# Designing a minibinder for a Clostridium ESAT-6-like protein

The target is an ESAT-6-like protein from Clostridium.

Target sequence: MDFSVDPCKLREAEALYKESIDTLEDARIAINNSLKELREESWEGKTKDRFFDVVYLDWDKGLGEHIKKIEFLRCILSKVADKMETIESQGEAFGDRL

Starting binder: SLLDYLERQAKVLNPDEMFTLFGYGLLEYLFAFDEEPGRKVVERFMKYSKSPFQKRVMKRIYETVLPVVRKKKAEKEARQ

Every structure here, and every judgment that binding rises, falls or holds, is computed rather than measured.

## Round 1: Position 64

Relative to the starting design, does changing the binder's threonine 64 to tryptophan make it tighter or looser? Far looser, the prediction says.

Thr64, on the binder's fourth helix, rests against the target's Ala30 and Ile31 and hydrogen-bonds to its Ser34. With tryptophan, no reliable bound structure emerges. The large ring probably cannot fit where a small side chain with a hydroxyl sits comfortably.

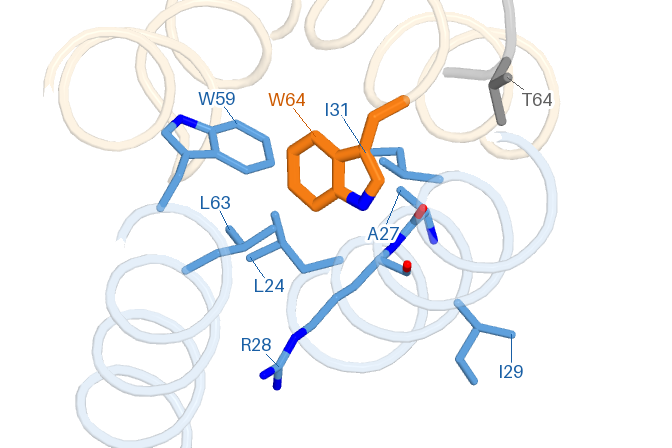
Threonine 64 (gray) to tryptophan (orange), laid onto the earlier pose near target Ala27, Ile31 and Trp59 (blue). Here and below, any dashes link polar atoms that lie close in one sampled model; the text follows the consensus of the predictions, so the two can differ.

## Round 2: Positions 23, 24, 60 and 72

Does binding get worse or better with glycine 23 to tyrosine, tyrosine 24 to valine, arginine 60 to tyrosine and lysine 72 to arginine? Much worse, most likely.

Tyr24, on the binder's second helix, hydrogen-bonds to the backbone of target Trp59, which valine's side chain cannot do. Binder Arg60 hydrogen-bonds to target Ser34, lies along Leu35 and Leu38, and pairs with Glu37. Either loss could matter, but the variant cannot be placed convincingly and the blame cannot be divided.

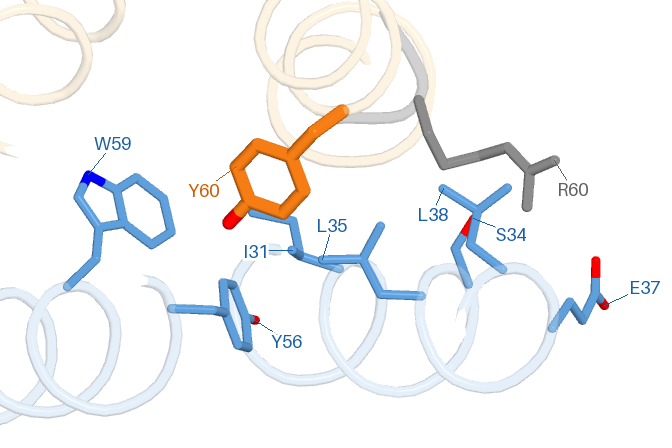
Arginine 60 to tyrosine, laid onto the earlier pose beside target Ser34, Leu35, Glu37 and Leu38.

## Round 3: Positions 20, 60, 61 and 79

Do threonine 20 to isoleucine, arginine 60 to tryptophan, isoleucine 61 to tyrosine and arginine 79 to histidine give better affinity than the incumbent, the best design so far? No, far poorer predicted affinity.

In the incumbent, Thr20 and Ile61 both touch target Trp59, and Arg79 forms a salt bridge with target Glu19. The variant's binding mode is unresolved. Neighboring rings at 60 and 61 may crowd the target's helix while giving up Arg60's polar bonds.

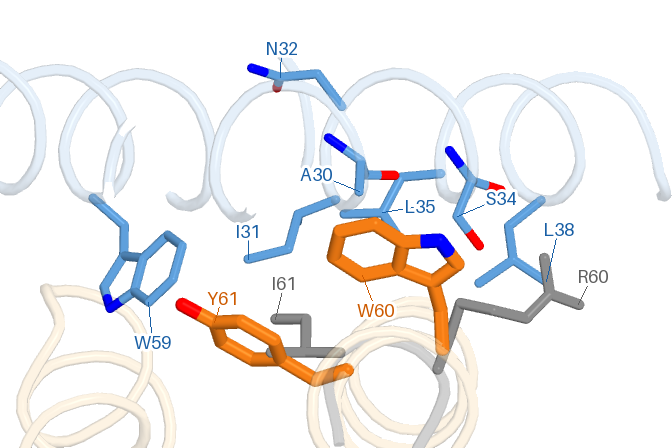
Arginine 60 to tryptophan and isoleucine 61 to tyrosine, laid onto the earlier pose near target Ile31, Ser34 and Trp59.

## Round 4: Positions 13, 21, 33 and 37

Would leucine 13 to alanine, leucine 21 to isoleucine, phenylalanine 33 to glycine and proline 37 to glycine help or hurt the interaction? Help, according to the prediction, and this becomes the incumbent.

None of these residues holds a steady contact with the target, before or after. Elsewhere, binder Val68 gains contact with target Asp26 and Ala27, and binder Lys72 with Asp26, while Ile61 leaves target Trp59. The binder may settle a little differently, but the contacts do not say which replacement helps.

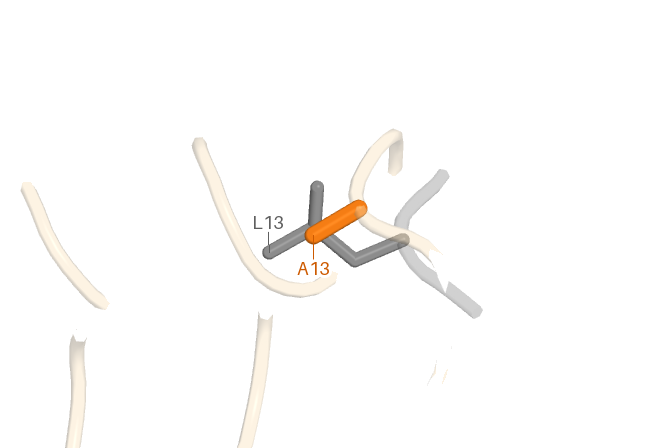
Leucine 13 to alanine, with no target residue close enough to draw.

## Round 5: Position 72

In what direction, if any, would lysine 72 to arginine move binding? It is expected to stay about where it is, so lysine remains.

Lys72, on the fourth helix, forms salt bridges with target Asp22 and Asp26. Arginine keeps the Asp26 bridge and hydrogen-bonds to Asp22's backbone. Either long, positive side chain seems to suit this acidic patch.

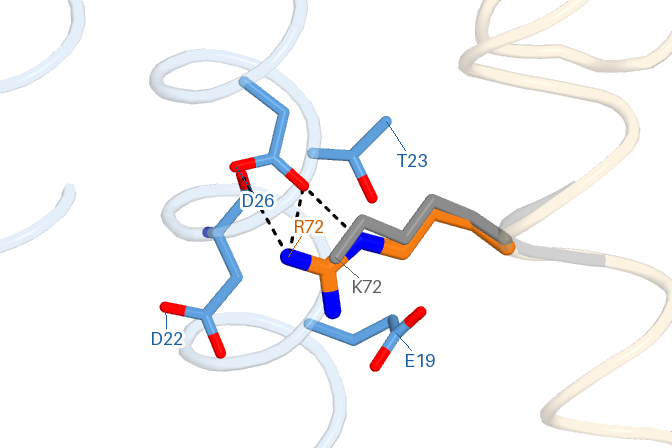
Lysine 72 to arginine, with target Glu19, Asp22, Thr23 and Asp26.

## Round 6: Positions 24, 54, 57 and 72

With tyrosine 24 to histidine, glutamine 54 to arginine, valine 57 to arginine and lysine 72 to aspartate, does the variant bind less or more avidly? Far less avidly, by prediction.

No trustworthy complex appears, and there are several suspects. Binder Gln54 and Val57 lie against target Phe51, with Val57 also on Leu35, a greasy place to bury charge. Asp72 would face the target's aspartates, and histidine may be too short to copy Tyr24's hydrogen bond.

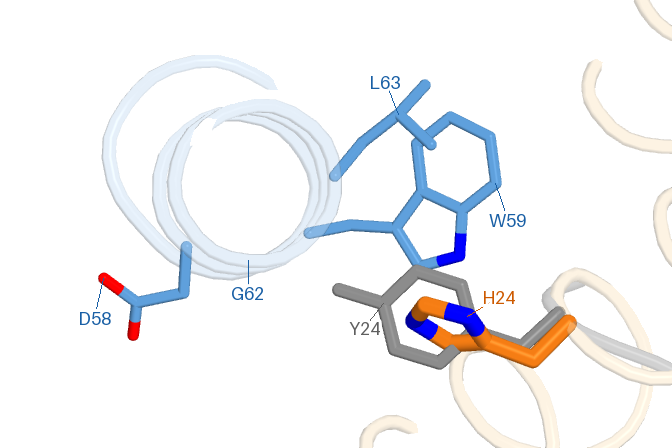
Tyrosine 24 to histidine, laid onto the earlier pose near target Trp59, Gly62 and Leu63.

## Round 7: Position 78

Does alanine 78 to lysine make a tighter or a looser binder than the incumbent? Neither; computed affinity roughly matches, and alanine stays.

This position lies near the end of the fourth helix, and neither side chain steadily touches the target. The added charge apparently finds no partner.

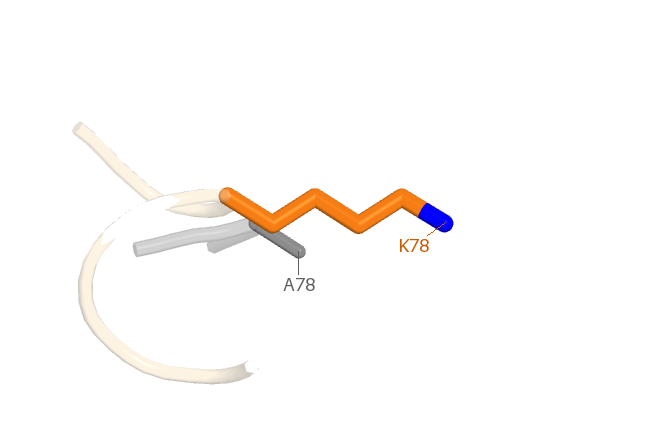
Alanine 78 to lysine, with no target residue near enough to show.

## Round 8: Positions 19, 20, 24 and 27

Does binding get worse or better with phenylalanine 19 to histidine, threonine 20 to phenylalanine, tyrosine 24 to isoleucine and leucine 27 to phenylalanine? Much worse, the modelling suggests.

All four original residues sit on the second helix and touch target Trp59, with Thr20 and Tyr24 also hydrogen-bonding to it. The variant has no dependable docked structure. Reshaping the whole cradle around that tryptophan probably spoils the fit.

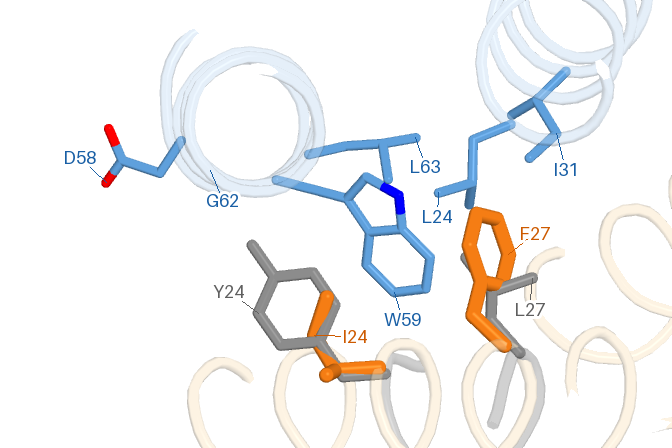
Leucine 27 to phenylalanine and tyrosine 24 to isoleucine, with target Ile31, Trp59, Gly62 and Leu63.

## Round 9: Positions 27, 31, 68 and 72

Do leucine 27 to tyrosine, phenylalanine 31 to valine, valine 68 to isoleucine and lysine 72 to arginine improve on the incumbent's affinity? No, predicted affinity is much poorer.

The contacts do not readily explain this. Binder Tyr27 keeps leucine's partners, target Trp59 and Leu63, and adds Leu24, Ala27 and Ile31. Binder Val31 trades target Ala27 for Ser20, Ile68 keeps its neighbors, and Arg72 was neutral alone. Tyrosine may be too bulky or polar for this hydrophobic spot; touching more residues need not mean fitting better.

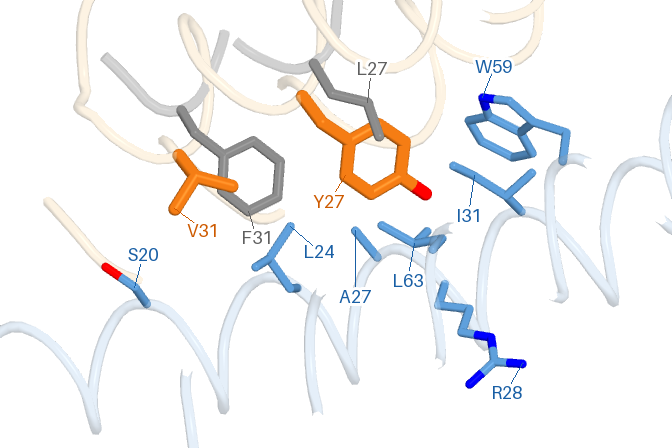
Leucine 27 to tyrosine and phenylalanine 31 to valine, with target Ser20, Leu24, Ile31 and Trp59.

## Round 10: Position 56

Would arginine 56 to lysine help or hurt? Neither, really, in the prediction, so arginine is kept.

Arg56, on the fourth helix, only grazes target Leu38, while lysine settles against it. The charge is preserved, and the extra contact seems to count for little.

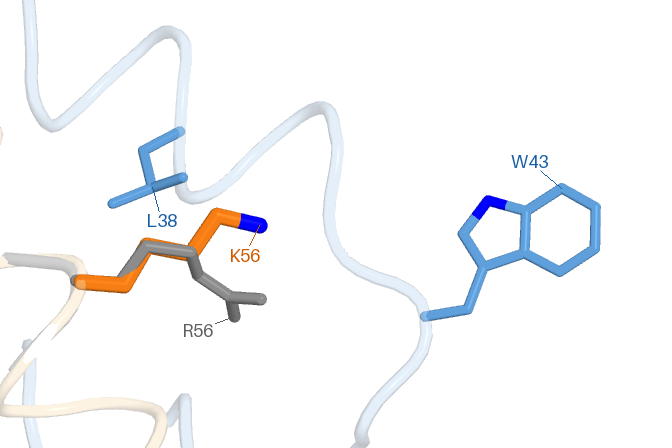
Arginine 56 to lysine, with target Leu38 and Trp43.

## Round 11: Positions 16, 19, 23 and 61

Which way would aspartate 16 to glutamate, phenylalanine 19 to tryptophan, glycine 23 to tryptophan and isoleucine 61 to leucine move binding? Sharply downward, as computed.

Binder Glu16 gains a salt bridge with target Arg50, and Trp23 leans on target Trp59, which glycine hardly reached. But binder Thr20 and Tyr24 both lose their hydrogen bonds to Trp59, Trp19 shifts off it, and Leu61 lacks isoleucine's contact with target Leu35. The new rings may wedge the second helix away from its seat.

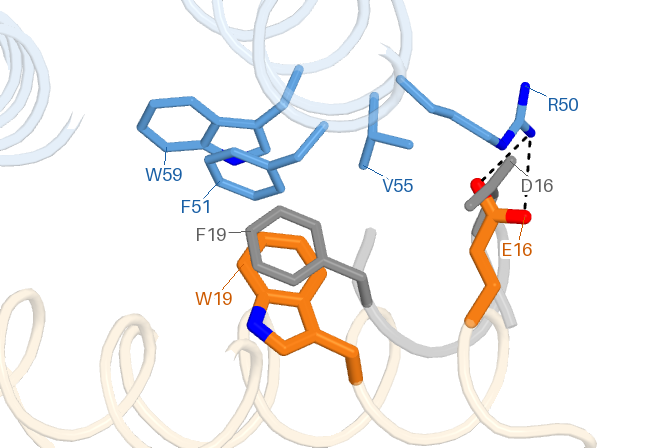
Phenylalanine 19 to tryptophan and aspartate 16 to glutamate, with target Arg50, Phe51, Val55 and Trp59.

## Round 12: Positions 31, 65, 68 and 69

With phenylalanine 31 to glutamine, valine 65 to histidine, valine 68 to tyrosine and valine 69 to methionine, is the target bound less or more avidly? Much less avidly, we would expect from the modelling.

The binder's three valines face the target helix running from Thr23 to Ile31, with Val65 and Val68 both against Ala27. Such close packing probably leaves little room for larger side chains. The variant yields no credible complex, so glutamine's part is unknown.

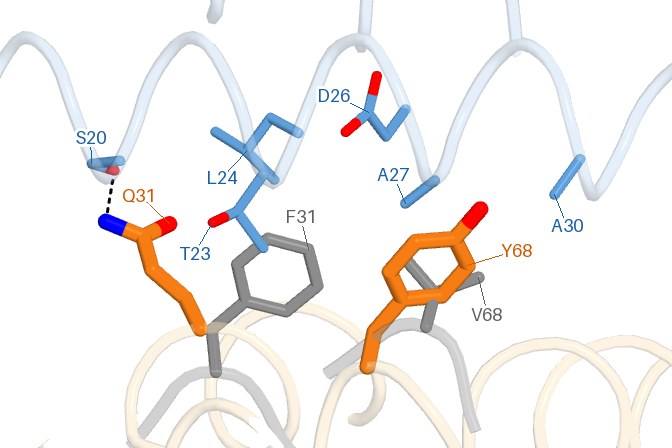
Phenylalanine 31 to glutamine and valine 68 to tyrosine, with target Thr23, Leu24, Asp26 and Ala27.

## Round 13: Position 79

Is the arginine 79 to lysine variant tighter or looser than the incumbent? Neither; predicted affinity is about level, and the incumbent stands.

Arg79 forms a salt bridge with target Glu19, whereas lysine makes no lasting contact. A charge pair at the tip of a helix, probably exposed to water, seems dispensable.

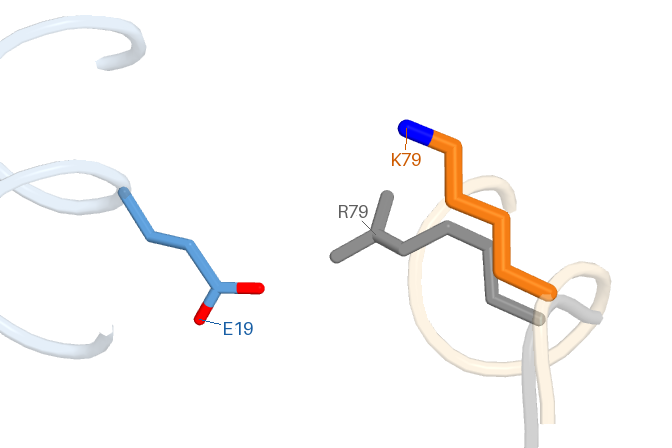
Arginine 79 to lysine, with target Glu19.

## Round 14: Position 53

Does binding get worse or better with phenylalanine 53 to tryptophan? Most likely neither, by prediction, so phenylalanine stays.

Phe53, early in the fourth helix, nestles against target Lys48, Phe51 and Phe52. Tryptophan gives up Phe51 but reaches Leu38 and Ser42. There appears to be room for either ring, with gains offsetting losses.

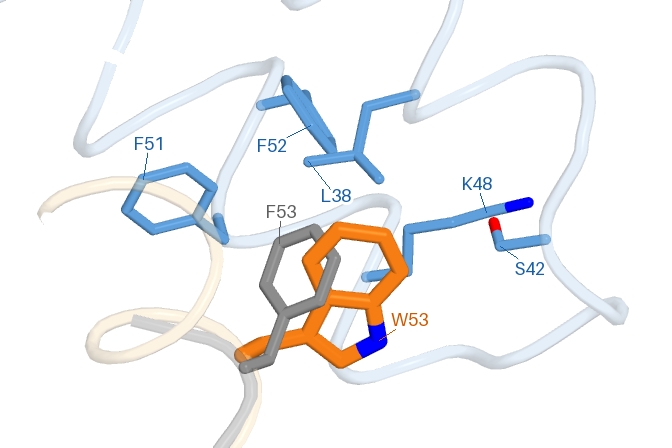
Phenylalanine 53 to tryptophan, with target Leu38, Ser42, Lys48, Phe51 and Phe52.

## Round 15: Position 31

Does phenylalanine 31 to arginine give better affinity than the incumbent has? Yes, better predicted affinity, and the replacement is carried forward.

Phe31, on the second helix, lies against target Thr23, Leu24 and Ala27. Arginine keeps Leu24 and adds a hydrogen bond to target Ser20. Binder Leu27 also gains target Ile31, though Val68 and Lys72 slip off target Ala27 and Thr23. Arginine plausibly suits this mixed surface, with its carbon stem on the leucine and its polar tip at the serine.

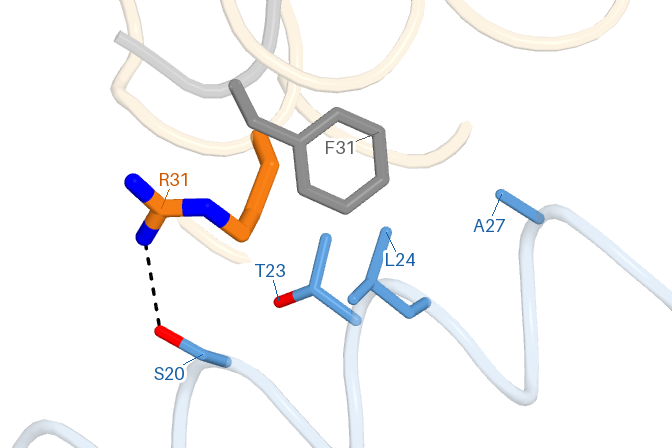
Phenylalanine 31 to arginine, with target Ser20, Thr23, Leu24 and Ala27.

## Round 16: Position 64

Would threonine 64 to methionine help or hurt? It is predicted to hurt, so threonine is retained.

Methionine still touches target Ala30 and Ser34 but loses the hydrogen bond to Ser34, and binder Leu27 parts from target Ile31. Like tryptophan in round 1, it is larger than threonine and lacks a hydroxyl. Both results suggest that this site prefers a small hydrogen-bonding residue.

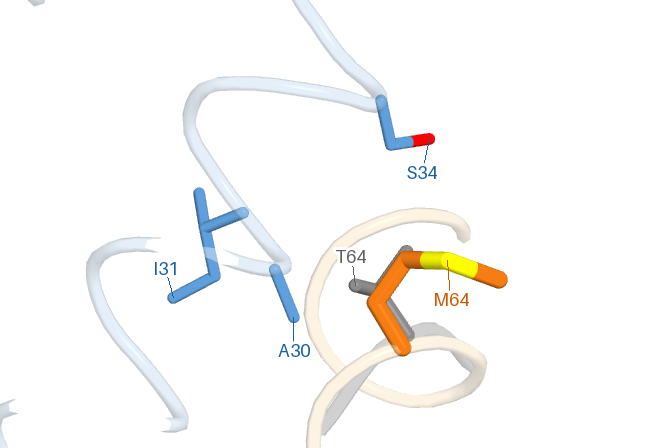
Threonine 64 to methionine, with target Ala30, Ile31 and Ser34.

## Round 17: Positions 23, 24, 27 and 54

In what direction would glycine 23 to methionine, tyrosine 24 to asparagine, leucine 27 to tryptophan and glutamine 54 to phenylalanine move binding? Steeply downward, in the computed comparison.

Binder Met23 meets target Trp59 and Phe54 adds target Thr47. However, Asn24 scarcely reaches Trp59, and Trp27 abandons target Ile31, Trp59 and Leu63 for Leu24 and Ala27. The hydrogen bonds from binder Thr20, Tyr24 and Arg31 to their usual partners all vanish, suggesting that the second helix has shifted.

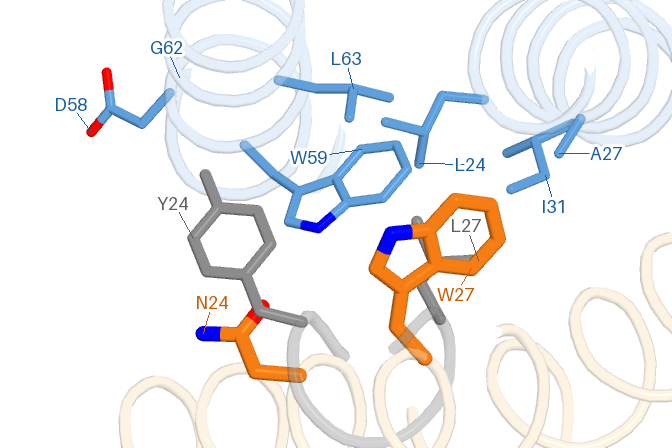
Leucine 27 to tryptophan and tyrosine 24 to asparagine, with target Leu24, Ala27, Trp59 and Leu63.

## Round 18: Positions 16, 20, 24 and 27

Do aspartate 16 to serine, threonine 20 to tyrosine, tyrosine 24 to tryptophan and leucine 27 to phenylalanine make the binder less or more avid? Far less avid, the prediction indicates.

Binder Ser16 lacks the salt bridge that aspartate makes with target Arg50 in the incumbent. Tyr20 and Phe27 still touch target Trp59, but Trp24 moves to target His66, and both hydrogen bonds to Trp59 disappear. Extra aromatic surface apparently cannot make up for these polar links.

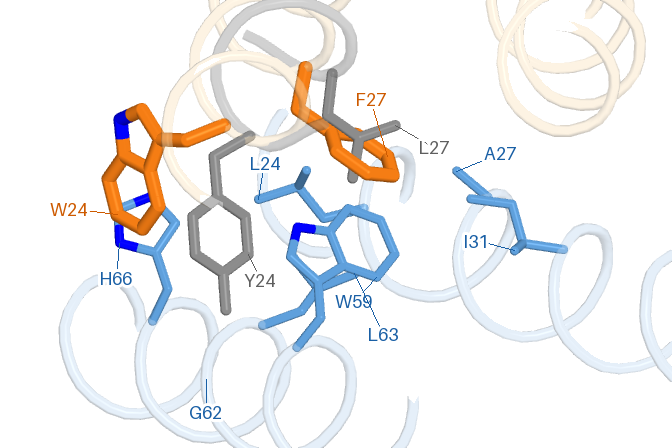
Leucine 27 to phenylalanine and tyrosine 24 to tryptophan, with target Leu24, Trp59, Leu63 and His66.

## The resulting design

The best design is the one from round 15, combining Arg31 with Ala13, Ile21, Gly33 and Gly37 from round 4. It is predicted to bind better than the starting design, and its interface is modelled with confidence.

Final binder: SLLDYLERQAKVANPDEMFTIFGYGLLEYLRAGDEEGGRKVVERFMKYSKSPFQKRVMKRIYETVLPVVRKKKAEKEARQ

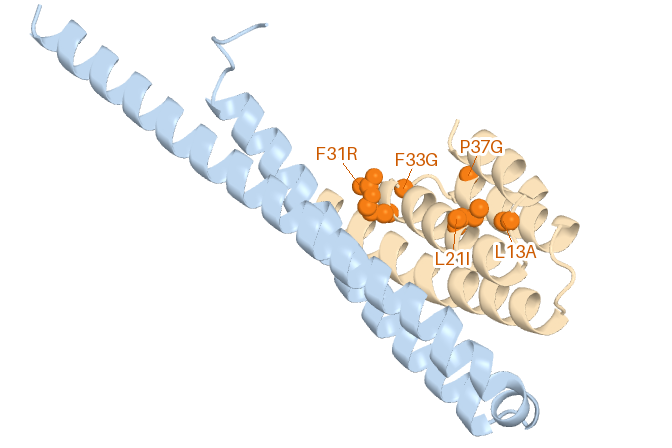
The whole final complex, with the target pale blue, the binder pale orange and side chains that differ from the start as orange spheres.

## What this target wants

On the binder's second helix, the predictions favor Thr20, Tyr24 and Leu27 around target Trp59, with both hydrogen bonds intact and a tiny Gly23 between them. Every variant altering these positions fares far worse, although each carries several replacements. Arginine is favored over phenylalanine at 31, where it reaches target Ser20.

On the fourth helix, they favor a small hydroxyl-bearing residue at 64, bonded to target Ser34 alongside Arg60. Grouped replacements also point, less firmly, to compact hydrophobic residues at 57, 61, 65 and 68. Binder Phe19 and Phe53 cover target Phe51, and position 53 accepts tryptophan too. Lysine and arginine serve about equally at 56, 79 and 72, the last facing target Asp26.

The predictions argue against adding bulk where the helices pack closely, and against trading the hydrogen bonds at target Trp59 or Ser34 for more contact surface. They also suggest that positions away from the interface are worth exploring.